# A minibinder against an Atheta coriaria thioesterase

The target is the acyl-coenzyme A thioesterase 13-like protein from Atheta coriaria.

Target sequence: MAATTKAVSAIRNYLKNCSGFESILKNIKIISAGNGTCLAEYKVEQNATNVLGSLHGGFTATLVDATSTYALYCDQDEITPSVSLDMHMTYMKAANLGDEILIDAKTMRAGKNLAYLRVEVKNKQTGDLLAQALHTRFLLSEKSY

Starting minibinder: MTEEEEDRILRNLFFFFFMQVDAENPGESEEAKEEKVKKFFASDDEYEKIKNMYLKAVEERNQ

Modelled complex:
């Protein structure tokens, strides 16, 4: 079930302590990470809702972006910086304030120059598919840090 | 999963974390950025092990 406990702990600590844009995700719970995957859970909070009281589509896209990036780095044998080329979101059903959702990100393929990731967002209680996404990341070469 | 495989995942995550901290803190010293990254690992010993694995991988790529 869980791929690695060390990766989960590291990502959780990063989210608790980061100060950039991703800090809006500080309250997500990483359930598992490794083998090119990342599974997260989030209870929909007021600051993540739109004017209708439903989970904001932009916040959902941020969840997708972050969890698929974590999934990618949990599968690579070698370090390669990456950036987003595109994200295609399909929204199917609303989540409401207080709902618990699962964000299930998987690396579909990581080649030399491109990585393809898929994410499904589901209601934890009902199993309903709320959204799905395809995320393509460009793998940069020869960048050192 | 073997311990080596977990450490390679942590090495990849070390790289990701460092990039994020570096970008978020452009005016800070390297020492201050390093202290922030250390907080993401279970201990200073784990951090140092993973950092050294990363540095070794970079050295081997450049040979």
């Amino acid at each position: 079930m869980a791929a690695t406990t060390k990766a989960v702990s590291a990502i959780r600590n990063y989210l608790k302590n980061c100060s950039g844009f991703e800090s809006i995700l500080k309250n997500i719970k990483i359930i598992s990470a490794g083998n090119g995957t990342c599974l997260a859970e989030y209870k929909v909070e007021q600051n993540a809702t739109n004017v209708l009281g439903s989970l904001h589509g932009g916040f959902t896209a941020t969840l997708v972006d972050a969890t698929s990036t974590y999934a990618l780095y949990c599968d690579q044998d070698e370090i390669t910086p990456s950036v987003s080329l595109d994200m295609h979101m399909t929204y199917m059903k609303a989540a409401n304030l207080g709902d618990e959702i699962l964000i299930d990100a998987k690396t579909m393929r990581a080649g030399k120059n491109l990585a393809y990731l898929r994410v499904e967002v589901k209601n934890k209680q009902t199993g309903d598919l709320l959204a799905q996404a395809l995320h393509t990341r460009f793998l940069l070469s020869e960048k050192s840090y | 999963m073997t311990e080596e495989e977990e450490d390679r995942i942590l090495r990849n995550l070390f790289f990701f974390f460092f990039m994020q901290v570096d970008a978020e803190n452009p005016g800070e010293s390297e020492e201050a950025k390093e202290e922030k990254v250390k907080k993401f690992f279970a201990s200073d010993d784990e951090y140092e092990k993973i950092k050294n694995m990363y540095l070794k991988a970079v050295e081997e790529r450049n040979q």

All structures and binding effects described here were computed, and none was measured.

## Along the first helix

The first mutant was R8Y+R11L. The binder's Arg8 formed a salt bridge with the target's Asp77, and Arg11 hydrogen-bonded to that residue's backbone. The mutant ranked far worse than the starting design. Tyr8 rested against the target's Gln76, while Leu11 found no lasting partner. Removing both positive charges beside an acidic loop probably caused the drop.

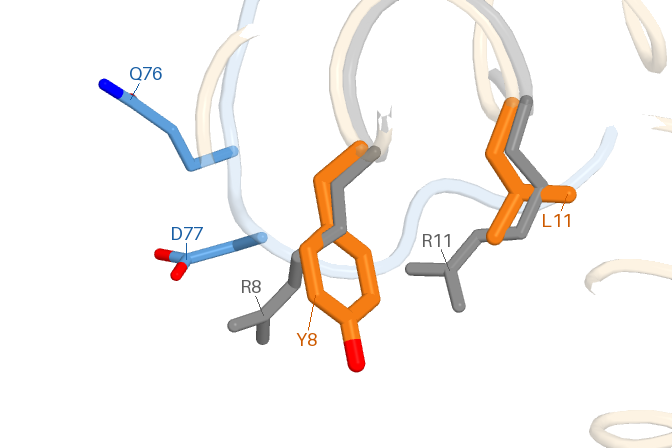
R8Y+R11L near the target's Gln76 and Asp77, with old side chains in gray, new ones in orange and target residues in blue. Here and below, any dashes link polar atoms that lie close in one sampled model; the discussion ignores those that don't recur across predictions.

L10M+F17Y changed a leucine that touched the target's Lys6 and a phenylalanine that lay against its Ala10, Ile11 and Tyr14. Predicted affinity fell sharply, and the binder could not be placed reliably. A hydroxyl may be unwelcome on that greasy patch, but the methionine could also be responsible.

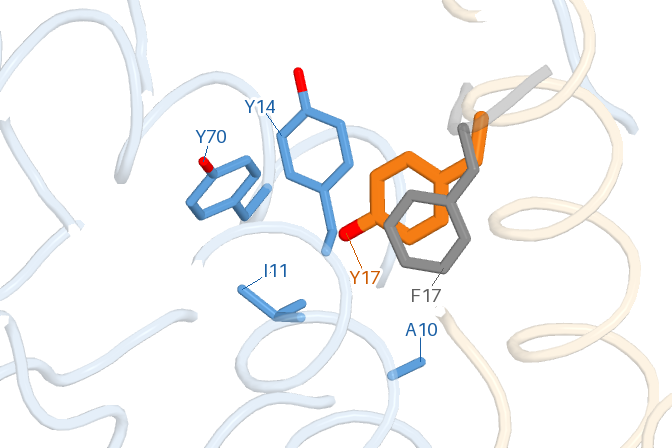
F17Y with the target's Ala10, Ile11, Tyr14 and Tyr70.

F16P replaced a ring nestled among the target's Tyr14, Thr69, Tyr70 and Tyr73. It scored far below the starting design, with no dependable binding position. Proline lacks both the ring and the backbone NH that a helix needs, so it probably harmed packing and fold together.

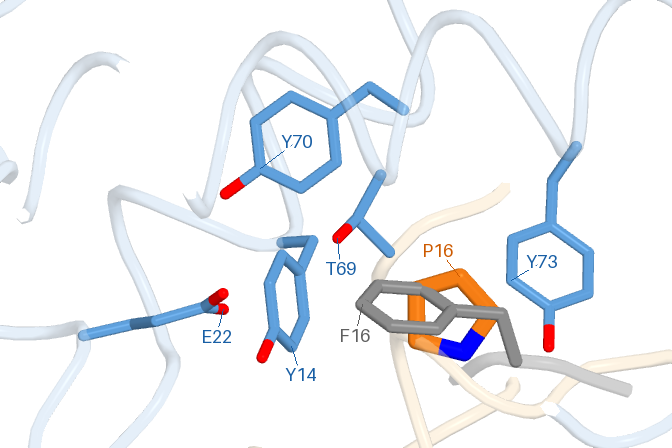
F16P laid onto the earlier design's pose, with the target's Tyr14, Thr69, Tyr70 and Tyr73.

E6Y+F16V altered the same ring along with Glu6, which hydrogen-bonded to the target's Thr4 and touched Lys6. This pair ranked far worse, and its placement was uncertain. Valine is short and poorly suited to helices, though its effect could not be separated from that of Tyr6.

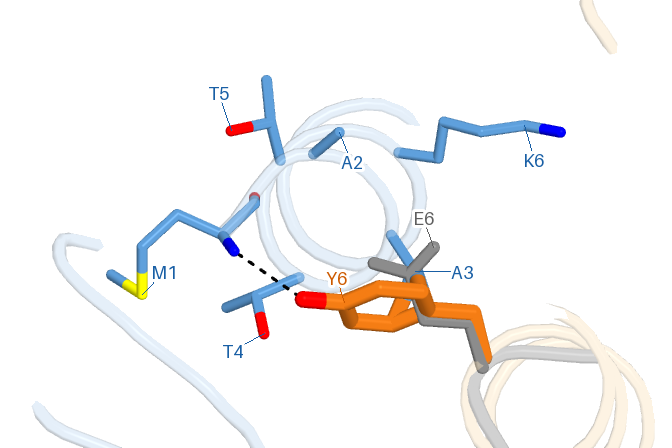
E6Y beside the target's N-terminal residues, including Thr4 and Lys6.

## The surface around the target's Tyr14

F16H+F40Y combined another substitution for Phe16 with one in the second helix, where Phe40 touched the target's Asn13, Tyr14 and Asn17 and made a backbone hydrogen bond to Asn13. The mutant ranked better and became the working design. Tyr40 kept those contacts. His16 still lay against the target's Tyr14 and Tyr73 and now hydrogen-bonded to Glu22 and Tyr73. A polar ring plausibly suits this site, although neither mutation was tested alone. Elsewhere, the binder's Arg61 lost a salt bridge to the target's Glu78 and gained a bond to the Leu140 backbone.

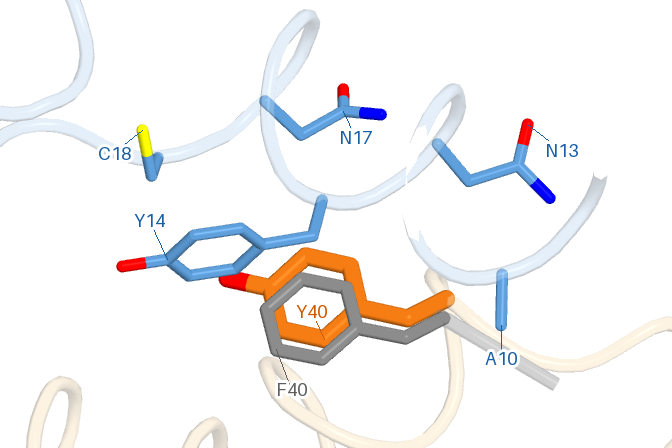
F40Y with the target's Asn13, Tyr14 and Asn17.

In E6Y+E24R, the outgoing Glu6 touched the target's Lys6, and Glu24 hydrogen-bonded to the target's Ser19 and Gly20 backbone. The result scored far below the working design and had no trustworthy pose. Arginine cannot accept hydrogen bonds as a carboxylate does, but Tyr6 was again a possible contributor.

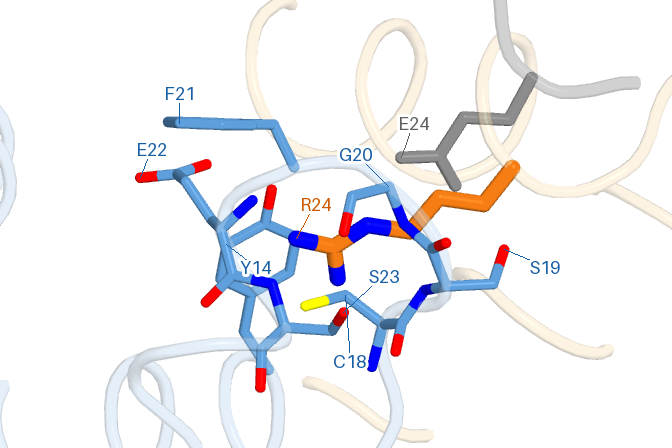
E24R laid onto the earlier design's pose, near the target's Ser19 and Gly20.

Q20R lengthened a side chain that leaned on the target's Tyr14. Predicted affinity was higher, and the mutation joined the working design. Arg20 touched the same tyrosine, so the contacts did not explain the gain. Its positive charge may suit the aromatic ring and the target's nearby Glu22.

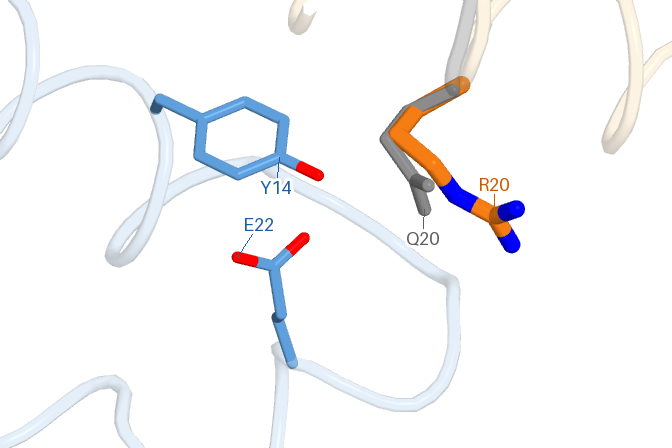
Q20R with the target's Tyr14 and Glu22.

E24D shortened the acid that bonded to the target's Ser19 and Gly20. The ranking hardly moved, and the working design kept Glu24. Asp24 lost Gly20 but still hydrogen-bonded to Ser19, which was apparently enough.

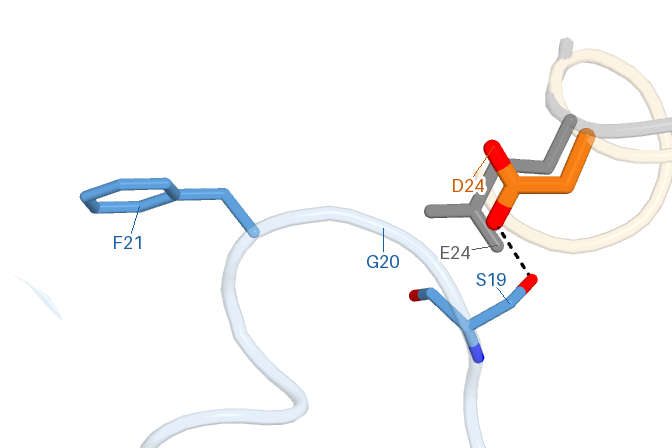
E24D beside the target's Ser19, Gly20 and Phe21.

## Around the target's Lys6 and Ile79

E46L replaced a third-helix glutamate that only grazed the target's Lys6. It scored about level with the working design and was not kept. Leu46 settled against that lysine, while the binder's Glu3 and Asp7 lost their salt bridges to it. The gains and losses may have cancelled.

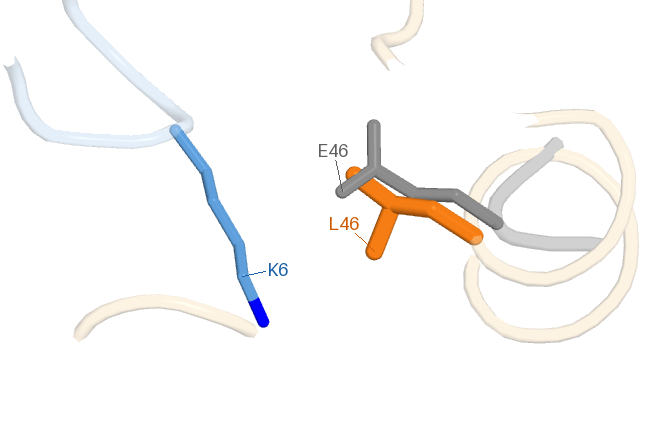
E46L next to the target's Lys6.

F15H+E24D paired the shorter acid with a change to Phe15, which sat against the target's Ile79 and Pro81. This mutant ranked worse. His15 kept both neighbors, and Asp24 still bonded to the target's Ser19. Since E24D alone was neutral, the likelier cause was a polar ring on a nonpolar surface.

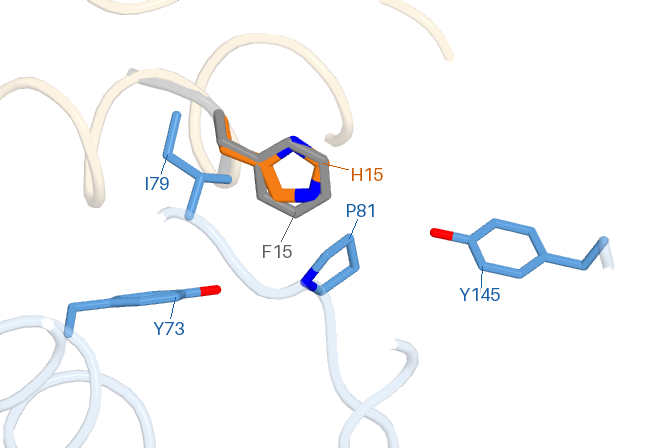
F15H with the target's Tyr73, Ile79, Pro81 and Tyr145.

## The binder's periphery

E24D+E59A again shortened Glu24 at the target's Ser19 and also trimmed Glu59, a third-helix residue with no regular partner. Predicted affinity was essentially unchanged, and neither mutation was adopted. Asp24 held Ser19, and Ala59 stayed clear of the target. The binder's Tyr54 and Val58 picked up contact with the target's Tyr145, to no evident benefit.

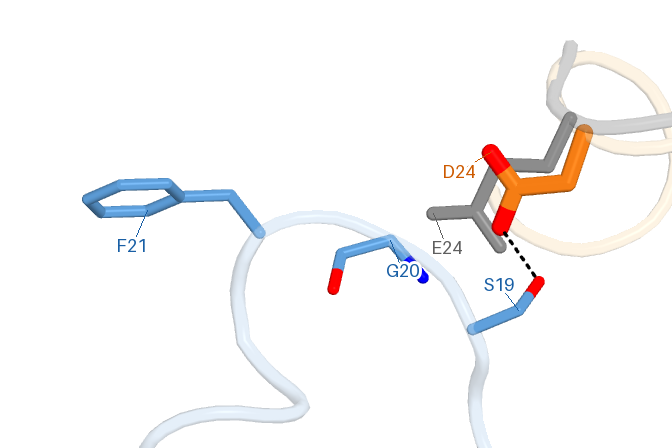
E24D with the target's Ser19, Gly20 and Phe21.

K38R swapped one positive residue for another at a second-helix position that made no stable contact with the target. The mutant ranked far worse. Arg38 made none either, but the binder's Arg8 lost the target's Asp77 and His16 lost Tyr14, even as Arg20 gained a salt bridge to Glu22. Why so mild a swap shifted these contacts was unclear.

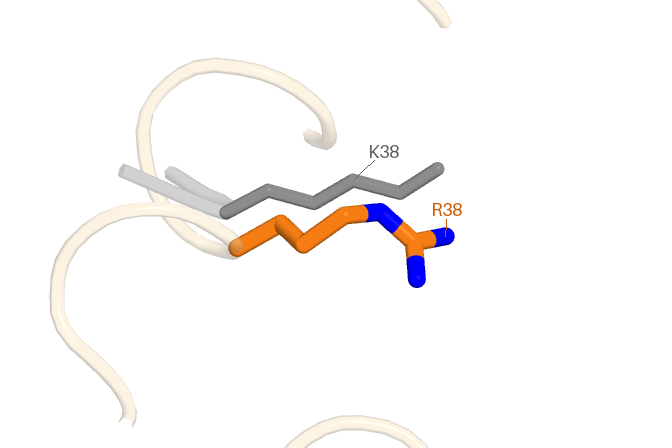
K38R, with no target residue close enough to be drawn.

E28L changed a loop glutamate that also had no lasting hold on the target. It scored below the working design. Leu28 gained no partner, leaving the contacts uninformative, though an exposed greasy side chain may suit this loop poorly.

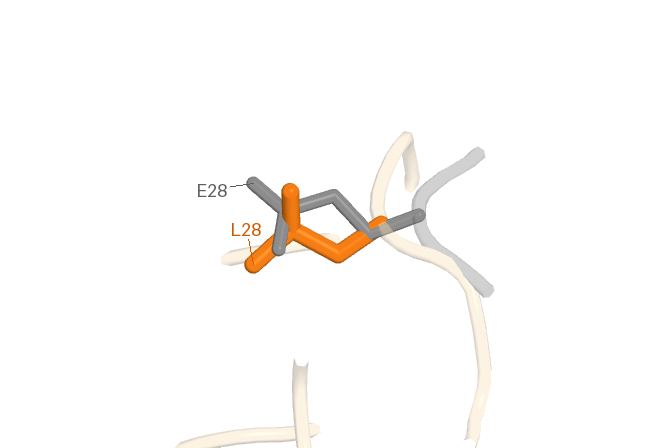
E28L, with no target residue near enough to show.

## The first helix and the target's Asp77 loop

E6L+R20F put hydrophobic residues in place of Glu6, which touched the target's Lys6, and Arg20, which touched its Tyr14. Predicted affinity was much lower, and no reliable complex emerged. Each mutation removed a charge near an oppositely charged target residue, so either could have mattered.

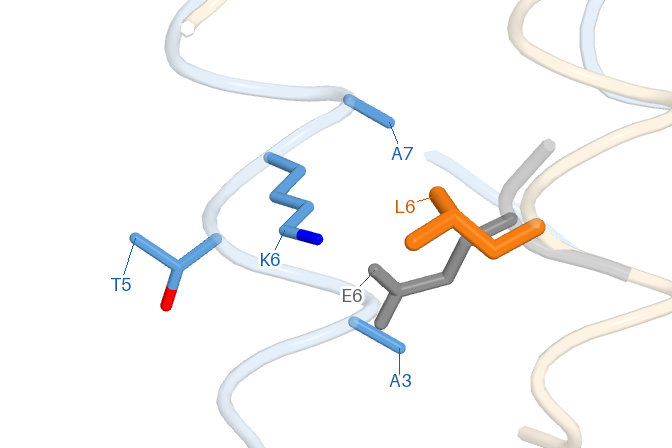
E6L with the target's Ala3, Thr5, Lys6 and Ala7.

R11H replaced the arginine that bonded to the target's Asp77 backbone and lay against Ile79. It ranked far worse. His11 held neither, and the binder's His16 lost its hydrogen bonds and its contact with the target's Tyr14. Like leucine earlier, histidine was probably too short to reach the loop.

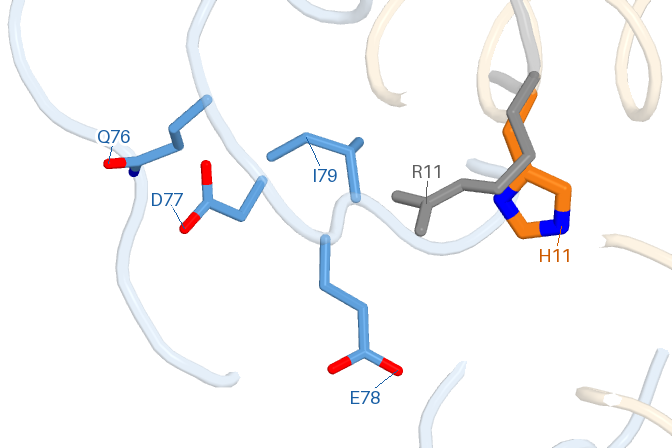
R11H near the target's Gln76, Asp77, Glu78 and Ile79.

F15H was then tried alone, replacing the ring that covered the target's Ile79 and Pro81. The mutant scored below the working design. His15 touched only Ile79, supporting the idea that this patch prefers a larger, greasier ring.

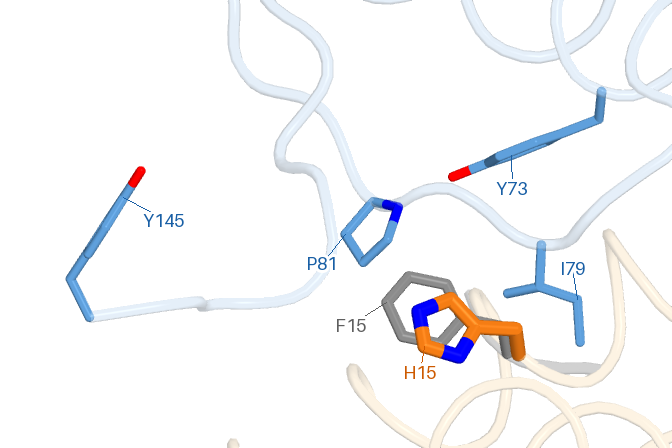
F15H beside the target's Ile79, Pro81 and Tyr145.

## The ends of the helices

R61L altered a residue near the binder's C-terminus that hydrogen-bonded to the backbone of the target's Ile79 and Ser141. Predicted affinity dropped steeply. Leu61 merely brushed the target's Glu78, Ile79 and Glu142. Its side chain cannot donate hydrogen bonds and offers no positive charge to this acidic neighborhood, which likely explains the loss.

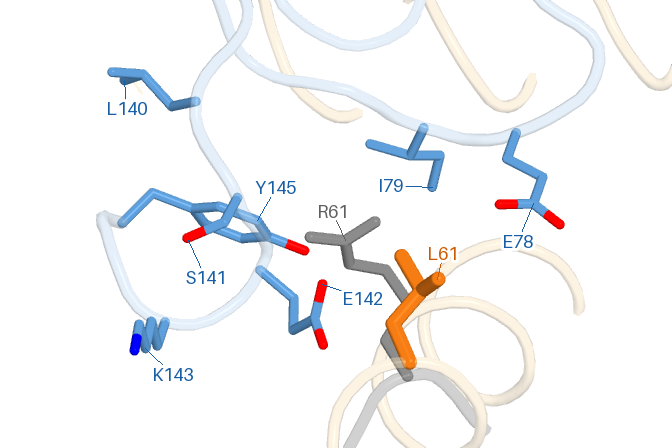
R61L among the target's Glu78, Ile79, Ser141 and Glu142.

E24A removed the carboxylate that held the target's Ser19 and Gly20. It ranked far worse. Ala24 only skimmed Ser19, and the binder's Arg8 lost its salt bridge to the target's Asp77, while His16 lost Tyr14. Given that aspartate was tolerated, the acidic group seems to matter more than the side chain's length.

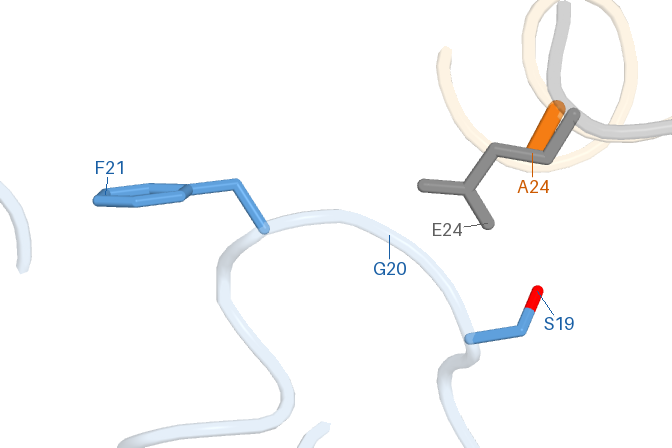
E24A with the target's Ser19, Gly20 and Phe21.

M1L changed the binder's first residue, which touched the target's Gly34. This mutant scored far below the working design. Leu1 moved to the target's Ala3, and the binder's Glu3 and Glu24 lost their bonds to the target's Lys6 and Ser19, respectively. These shifts do not clearly explain so large an effect from a terminal residue.

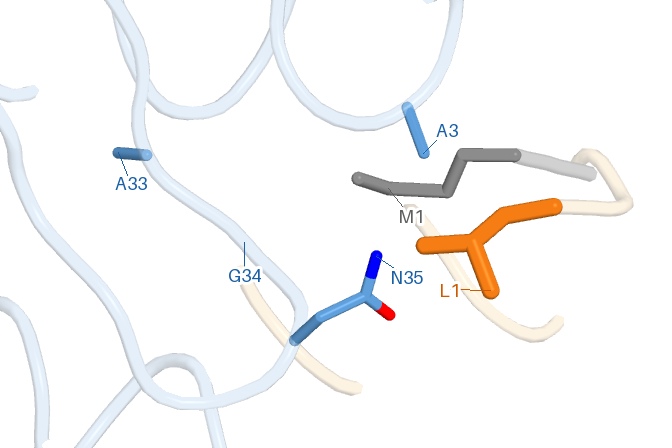
M1L near the target's Ala3, Ala33, Gly34 and Asn35.

## The complete interface

The best design overall carried F16H+Q20R+F40Y. It ranked better than the starting design, and its interface was predicted with confidence.

Final minibinder: MTEEEEDRILRNLFFHFFMRVDAENPGESEEAKEEKVKKYFASDDEYEKIKNMYLKAVEERNQ

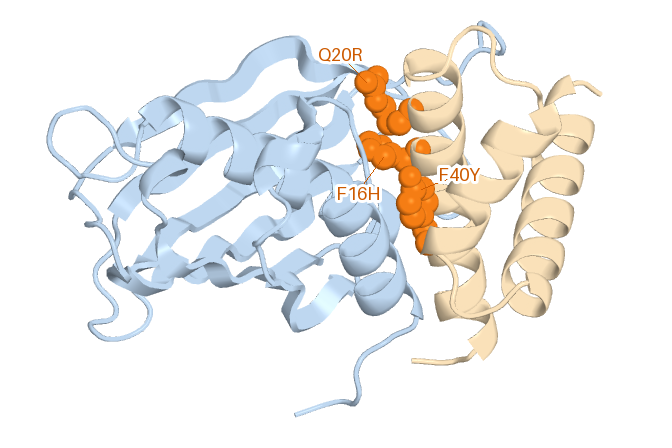
The final complex, with the target in pale blue, the binder in pale orange and the side chains that differ from the start as orange spheres.

## What this target wants

The predictions favor a first helix with a largely nonpolar face and well-placed polar groups. The binder's Leu13 and Phe17 covered the target's helix around Ala10 and Ile11, and position 15 did better with phenylalanine than histidine against Ile79 and Pro81. At position 16, they favor a ring between the target's Tyr14 and Tyr73, with histidine, accompanied by Tyr40, the best option tried. Arginine was preferred to glutamine at position 20.

Around this center, the models favor long, positive hydrogen-bond donors at binder positions 11 and 61, reaching the target's loop backbone, and probably Arg8 opposite Asp77. Position 24 needs an acid, glutamate or aspartate, facing the target's Ser19.

The predictions argue against proline at position 16 and against trading these polar anchors for hydrophobic residues. Replacing the binder's Glu6 also looks risky, although it was never changed alone. Even positions at or beyond the interface's edge deserve care, since mutations at binder residues 1, 28 and 38 all lowered predicted affinity.